The starting design was a 117-residue nanobody docked against 7,8-dihydroneopterin aldolase, an enzyme of folate biosynthesis. Its framework sheet lay along a target helix, while its CDR3 loop reached across to the neighbouring strand. Nothing was measured at the bench: structures and outcomes alike were computed.

Target sequence: MGMIRINNLRFHTFNGVLPEERRNGQQLGLDIAIKYPIETKVQHDDVHETINYAAVRNVVDEFVTTHSYKLIESLANHLLQTLLTSFPAADAINIKIRKYSVPMPGIFDDVEIEVEGTPNGK

Starting nanobody: QLQLVESGGGLVQAGGSLRLSCTASGSTYAMGWFRQGPGKEREFVAYIRLSVGSIYYADSVKGRFTISRDNAKNTLYLQMNSLKSEDTAVYYCAARSDYSDDLLFVWGKGTRVTVSS

Computed backbone of the complex, before any changes:
Amino acid sequence: MGMIRINNLRFHTFNGVLPEERRNGQQLGLDIAIKYPIETKVQHDDVHETINYAAVRNVVDEFVTTHSYKLIESLANHLLQTLLTSFPAADAINIKIRKYSVPMPGIFDDVEIEVEGTPNGK
Amino acid sequence: QLQLVESGGGLVQAGGSLRLSCTASGSTYAMGWFRQGPGKEREFVAYIRLSVGSIYYADSVKGRFTISRDNAKNTLYLQMNSLKSEDTAVYYCAARSDYSDDLLFVWGKGTRVTVSS
């Protein structure tokens, strides 16, 4: 069982609870991990035998461009469901979203939200 | 390094039409339009992914606005028909650079559209 990872995909959003976040936007970091049986499925060096990470990136592009949410938890939940629907061959999908601009004095580098699901069970 | 220059904003009566333009100075794989009304969030309007030709619209503009591109001029257009007072906003061109792996937009400075009743 293998993993297909897209690490620290950066995107910009104009959503948030704070007025500055809505006016100026903020940059978020995104990790996507897709559980997939690479060892048994990828036998003929054919992109159709795997989950194409460029296709994953394109689905994320469309989603973050065309959707807006106040909470990063909501963004993470809806993006997870979109990815599960778009890539049903995945055994599981895990998403982490990081917010870097937290108004807390000096203790943290970021706040990270993690969600995970499977196409059938959730 | 990628720069975007919008034009075509102005004052128009409700029910009227206007065409916005955005010229890119470099190679892009996607371009779009966002807008920001007075006291509002910047919101999605329209988006085109250039290589595959996929086009996306916000529900509020479907059937009234058309996004298109002139590849020879590296210019994105937004044809806005049946304009409403709610369409009053600064309209921003946005692009994804071919030379970036991230999903950050390069933004234009914006062009103002005012729809009078």

Numbering here is sequential along each chain, not by an antibody scheme. Along the helix, binder Tyr29, Arg49, Tyr47 and Tyr56 hydrogen-bonded to target Arg57, Asn58, Asp61 and Glu62, respectively, and binder Arg96 formed a salt bridge with Asp61. Binder Leu103 and Leu104 rested against the strand around target Phe11, while binder Phe34, Phe44 and Phe105 gathered around target Thr65.

## Mutant 1: positions 49 and 96

With binder arginine 49 changed to tyrosine and arginine 96 to serine, the complex was predicted to be far less stable. Arg49 had hydrogen-bonded to target Asn58, and Arg96 had engaged both Asp61 and Thr65. The mutant could not be placed reliably, but a short, neutral serine could hardly have replaced that salt bridge. The starting design remained the current lead.

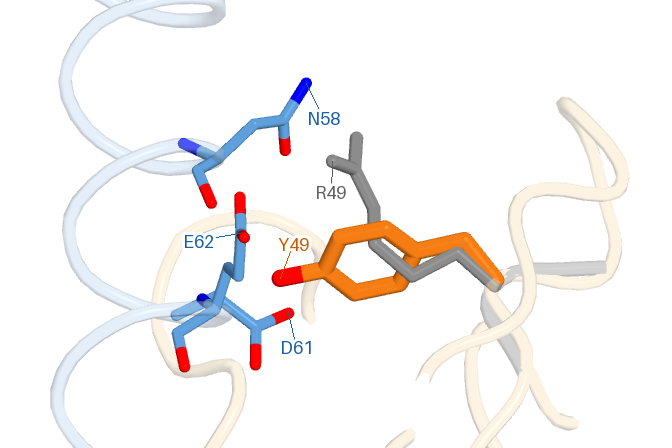
Arginine 49 (gray) to tyrosine (orange), overlaid on the earlier pose, with target Asn58, Asp61 and Glu62 in blue. Only one of the repeated predictions is pictured each time, with dashes for its possible hydrogen bonds; the text follows the consensus of the predictions, so the two can differ.

## Mutant 2: positions 29 and 47

The mutant carrying tyrosine 29 to glutamate and tyrosine 47 to asparagine was expected to bind much less tightly than the current lead. Tyr29 had bonded to target Arg57, while Tyr47 had bonded to Asp61 and lain against Thr65. No dependable pose emerged. Glutamate might in principle pair with Arg57, but asparagine probably lacked the reach and surface of the ring it replaced.

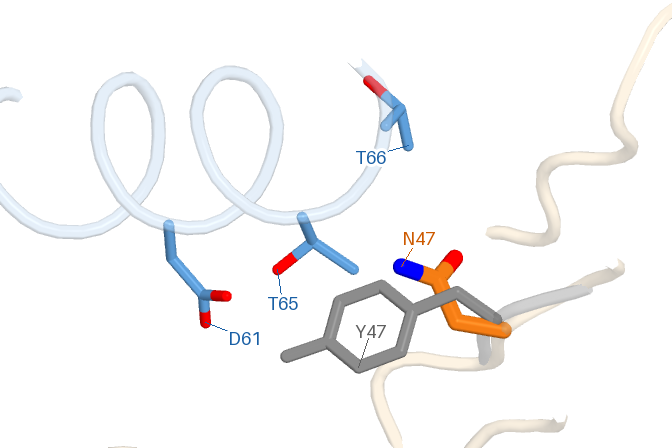
Tyrosine 47 to asparagine, overlaid on the earlier pose, with target Asp61, Thr65 and Thr66.

## Mutant 3: positions 56 and 96

Changing tyrosine 56 and arginine 96 both to asparagine severely undermined the modelled interaction. Tyr56 had covered target Glu62 and Thr66, hydrogen-bonding to the former, and Arg96 had paired with Asp61. The new geometry was uncertain; plausibly, the short amides served neither acidic residue well.

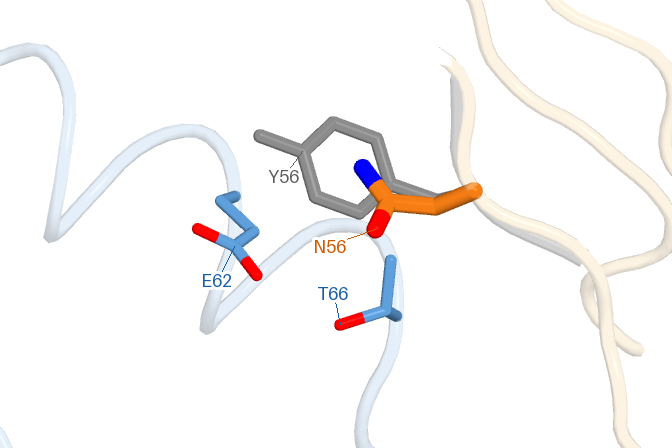
Tyrosine 56 to asparagine, superposed on the earlier pose, beside target Glu62 and Thr66.

## Mutant 4: positions 29 and 103

Tyrosine 29 to histidine with leucine 103 to glutamine was predicted to weaken binding greatly. Leu103 had nestled among target Leu9, Phe11, Val60 and Asp61, its backbone bonded to that of Arg10. A polar amide likely suited this mostly greasy patch poorly, although the mutant had no trustworthy placement and losing Tyr29's bond to target Arg57 may also have mattered.

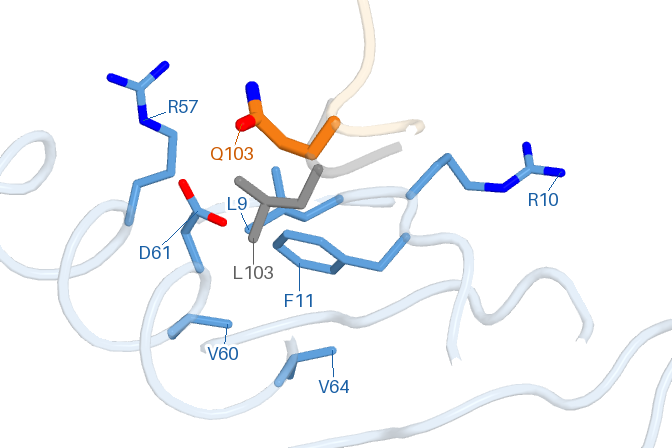
Leucine 103 to glutamine among target Leu9, Arg10, Phe11, Val60 and Asp61.

## Mutant 5: positions 56 and 105

Against the current lead, tyrosine 56 to glycine with phenylalanine 105 to tyrosine lost heavily on predicted affinity. Tyr105 stayed against target Thr65 and added a hydrogen bond to it, and binder Asp102 gained a salt bridge to target Arg10. Glycine, however, gave up the hold on Glu62 and Thr66. Binder Tyr47 also lost its packing against Asp61, and Asp102 its backbone bond to Arg57. The new polar contacts apparently could not repay those losses along the helix.

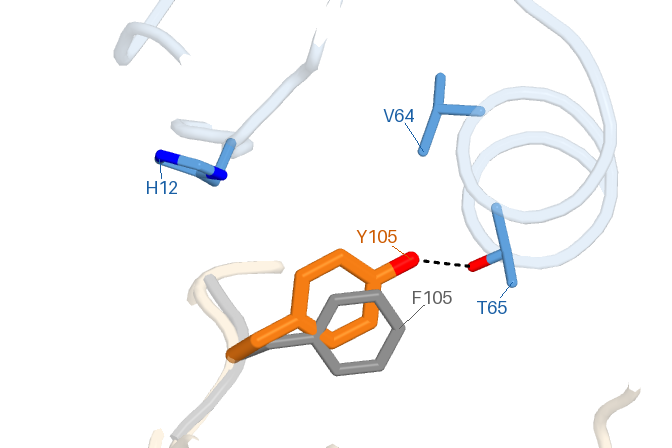
Phenylalanine 105 to tyrosine, with target His12, Val64 and Thr65.

## Mutant 6: positions 56 and 96

The binder bearing tyrosine 56 to tryptophan and arginine 96 to tyrosine was computed to stick far worse than the current lead. It found no convincing pose. Tryptophan lacked the hydroxyl that had served target Glu62, and tyrosine offered Asp61 no positive charge, so aromatic bulk seemed a poor substitute.

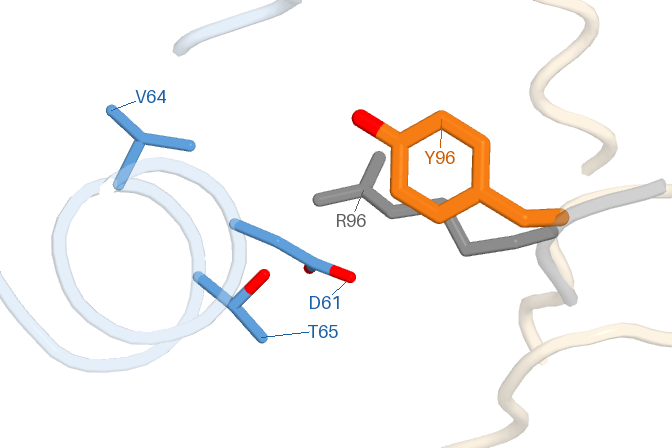
Arginine 96 to tyrosine, overlaid on the earlier pose, near target Asp61, Val64 and Thr65.

## Mutant 7: positions 102 and 103

Once aspartate 102 and leucine 103 were both changed to tryptophan, the modelled complex was much less stable. The original pair had fitted closely against the target, with backbone hydrogen bonds involving its Arg57 and Arg10. Adjacent indoles may have overcrowded this stretch, though there was no reliable structure to confirm it.

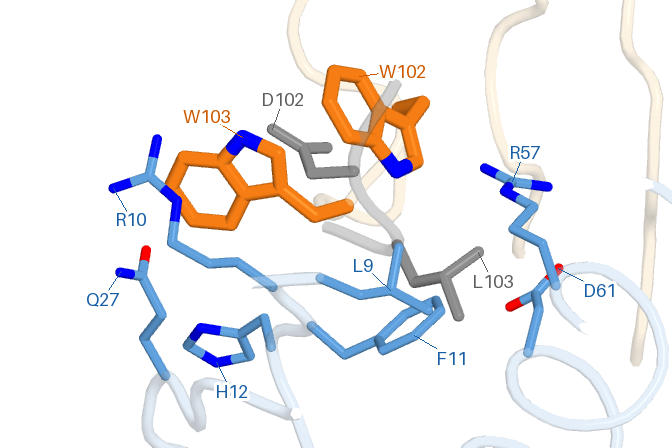
Aspartate 102 and leucine 103 to tryptophan, with target Leu9, Arg10, Phe11 and Arg57.

## Mutant 8: positions 104 and 105

The mutant with leucine 104 to isoleucine and phenylalanine 105 to leucine was expected to bind less tightly than the current lead. Ile104 kept contact with target Arg10 and Gln27 but lost Phe11 and His12, and Leu105 no longer sat steadily on Thr65. Both mutations preserved hydrophobicity, which suggested a problem of shape at one or both positions.

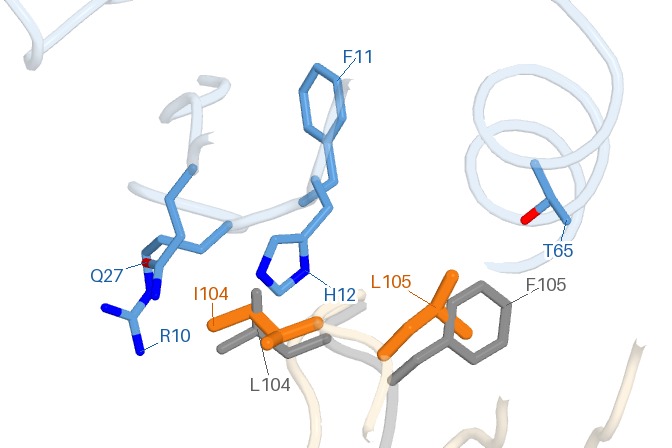
Leucine 104 to isoleucine and phenylalanine 105 to leucine, with target Arg10, Phe11, His12, Gln27 and Thr65.

## Mutant 9: positions 102 and 105

Aspartate 102 to asparagine together with phenylalanine 105 to leucine undermined the predicted interaction. Asn102 reproduced the aspartate's contacts with target Arg10 and Arg57. Leu105 again let go of Thr65, as did binder Phe44 this time. Removal of the ring at 105 was thus the likelier cause, although it was never tested alone.

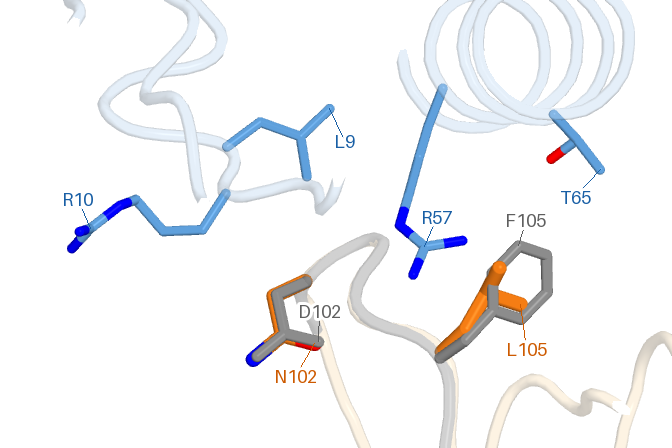
Aspartate 102 to asparagine and phenylalanine 105 to leucine, with target Leu9, Arg10, Arg57 and Thr65.

## Mutant 10: positions 49 and 103

Arginine 49 to histidine with leucine 103 to glutamate was predicted to weaken binding sharply. The docking was unresolved, but burying a carboxylate against target Leu9, Phe11 and Val60 would presumably have been costly. Histidine may also have failed to replace the arginine's bond to target Asn58.

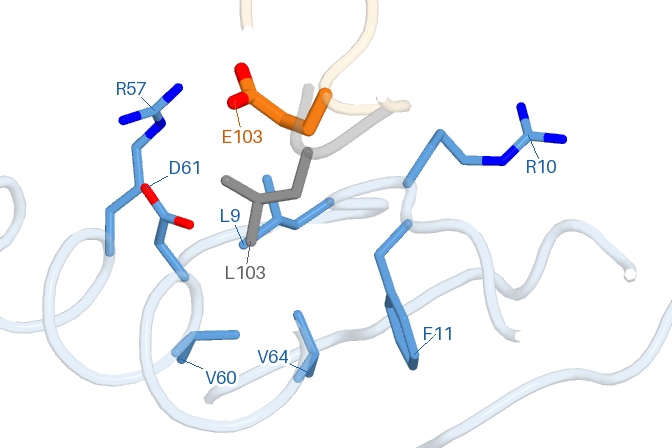
Leucine 103 to glutamate, superposed on the earlier pose, among target Leu9, Phe11, Val60 and Asp61.

## Mutant 11: positions 56 and 96

Tyrosine 56 to phenylalanine with arginine 96 to leucine fell far behind the current lead on computed affinity. These mutations stripped away the polar groups that had bonded to target Glu62, Asp61 and Thr65, and no credible pose remained. Every replacement of Arg96 had now fared badly, pointing to its salt bridge, though always alongside another mutation.

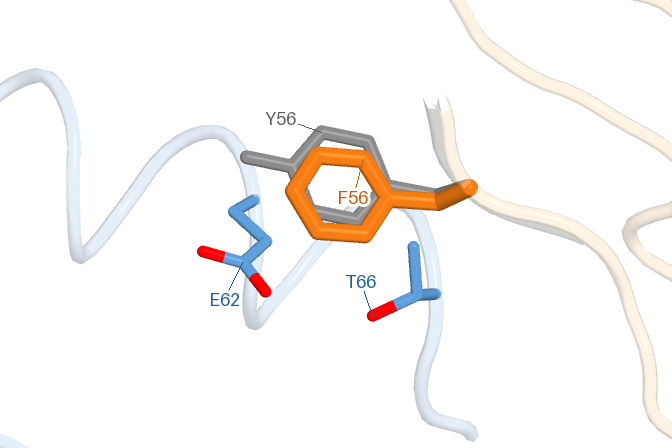
Tyrosine 56 to phenylalanine, overlaid on the earlier pose, beside target Glu62 and Thr66.

## Mutant 12: positions 101 and 104

The binder bearing aspartate 101 to asparagine and leucine 104 to alanine was predicted to hold the target less well than the current lead. Asp101 had made a backbone hydrogen bond with target Arg57, whereas Asn101 only brushed Arg57 and Leu9. Ala104 merely grazed target Arg10, Phe11 and His12 and missed Gln27, so a methyl group seemed too small for that surface.

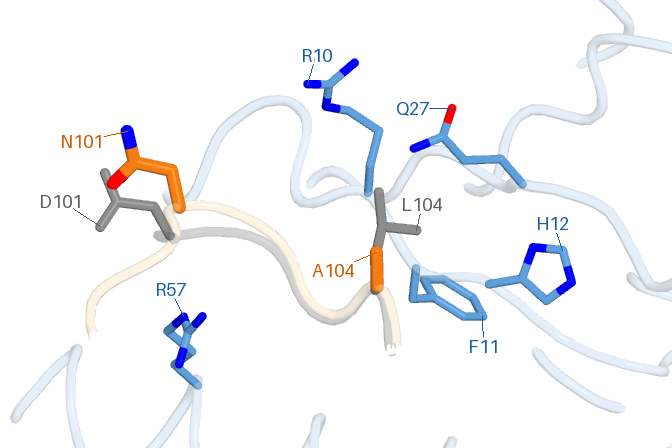
Aspartate 101 to asparagine and leucine 104 to alanine, with target Arg10, Phe11, His12, Gln27 and Arg57.

## Mutant 13: positions 47 and 101

With tyrosine 47 changed to asparagine and aspartate 101 to glutamate, the complex was expected to be far less stable. Tyr47's contacts with target Asp61 and Thr65 were at stake, along with Asp101's backbone bond to Arg57. As with the earlier Asn47 mutant, no clear binding mode emerged, which cast suspicion on the missing tyrosine.

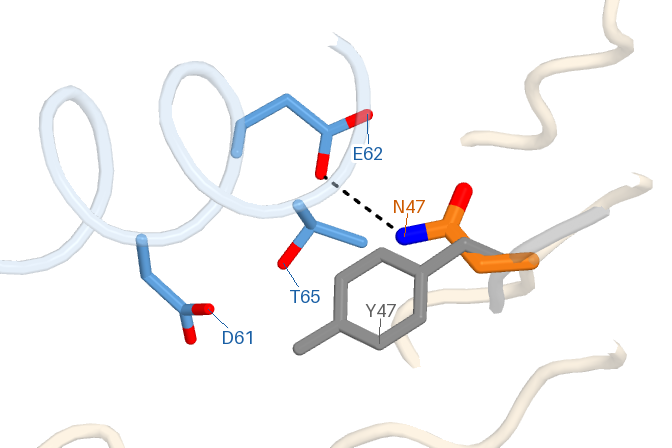
Tyrosine 47 to asparagine, near target Asp61, Glu62 and Thr65.

## Mutant 14: positions 101 and 104

The mutant combining aspartate 101 to asparagine with leucine 104 to isoleucine was expected to bind more tightly than the current lead, and replaced it. Asn101 retained the backbone bond to target Arg57, and Ile104 lay against Arg10, Phe11 and Gln27. No new contact explained the gain. Mutant 12 differed only in having alanine at 104, however, so isoleucine was the preferred of the two in this background.

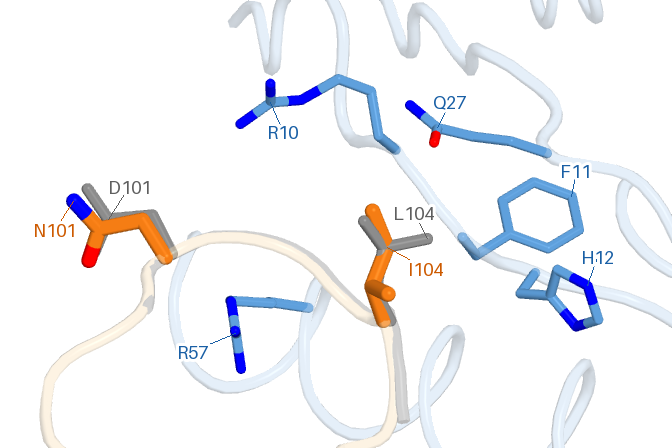
Aspartate 101 to asparagine and leucine 104 to isoleucine, with target Arg10, Phe11, His12, Gln27 and Arg57.

## Mutant 15: positions 49 and 56

Adding arginine 49 to methionine and tyrosine 56 to arginine reinforced the predicted interaction, and both mutations joined the current lead. Met49 traded the hydrogen bond to target Asn58 for broader packing across Asn58, Asp61 and Glu62. Arg56 still covered Glu62 and Thr66, but now formed a salt bridge with Glu62. Binder Tyr29 and Ser54 also gained hydrogen bonds to target Asp61 and Glu62, respectively. The positive charge had in effect moved to where it had an acidic partner, a plausible benefit, though neither mutation could be credited alone.

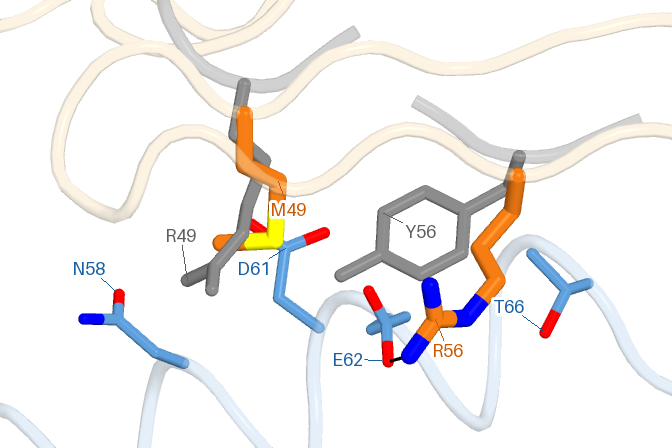
Arginine 49 to methionine and tyrosine 56 to arginine, with target Asn58, Asp61, Glu62 and Thr66.

## Mutant 16: positions 101 and 104

Asparagine 101 to serine with isoleucine 104 to alanine was predicted to weaken binding, and was not kept. In the current lead, Asn101 by now only skimmed target Leu9 and Arg57, so serine had little to lose. Ile104 had met target Arg10, Phe11, His12 and Gln27, whereas alanine made no lasting contact. Binder Phe44 also slipped off target Thr65, and Leu103 off Val60, suggesting that bulk at 104 helped seat the wider interface.

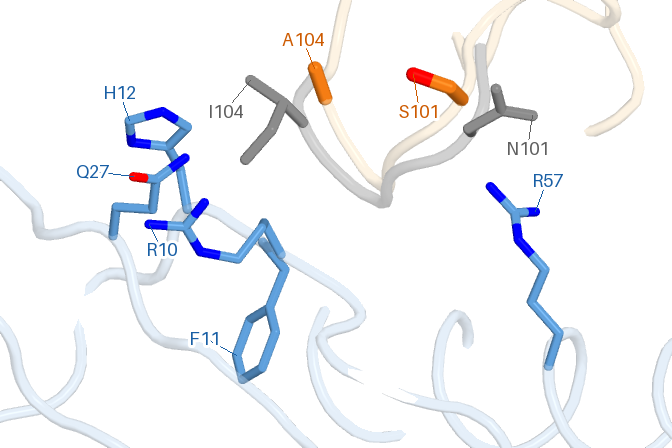
Asparagine 101 to serine and isoleucine 104 to alanine, with target Arg10, Phe11, His12, Gln27 and Arg57.

## What the target asked of a binder

The best design overall was mutant 15, carrying Met49, Arg56, Asn101 and Ile104. It was predicted to bind better than the start, with moderate confidence in its modelled interface.

Final nanobody: QLQLVESGGGLVQAGGSLRLSCTASGSTYAMGWFRQGPGKEREFVAYIMLSVGSIRYADSVKGRFTISRDNAKNTLYLQMNSLKSEDTAVYYCAARSDYSNDLIFVWGKGTRVTVSS

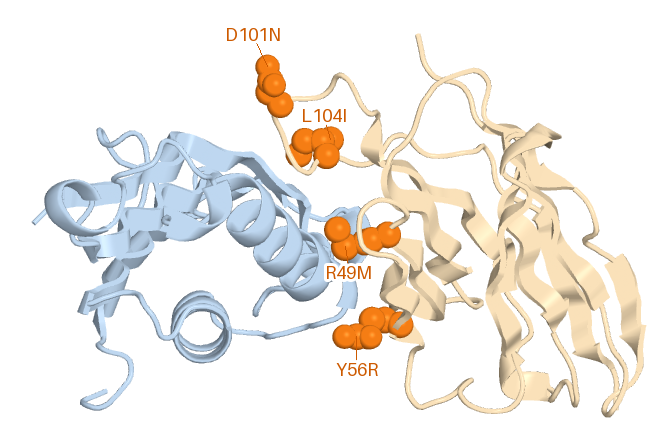
The final complex, with the target pale blue, the binder pale orange and the side chains that differ from the start as orange spheres.

Along the helix, the predictions favored long or aromatic side chains that both covered the surface and answered its acidic residues: binder Arg96 and Tyr47 at target Asp61, and binder Arg56, introduced with Met49, at target Glu62. Toward the strand they favored medium-sized aliphatic residues, with leucine at binder 103 against target Leu9, Phe11 and Val60, and isoleucine at 104, introduced with Asn101. Phenylalanine at 105 remained the preferred cover for target Thr65.

They disfavored designs that removed the charge at binder 96, shortened Tyr47, put glycine at 56, made 103 polar or very bulky, cut 104 to alanine, or swapped the ring at 105 for leucine. Because the mutations came in pairs, most of these single-position preferences were inferences.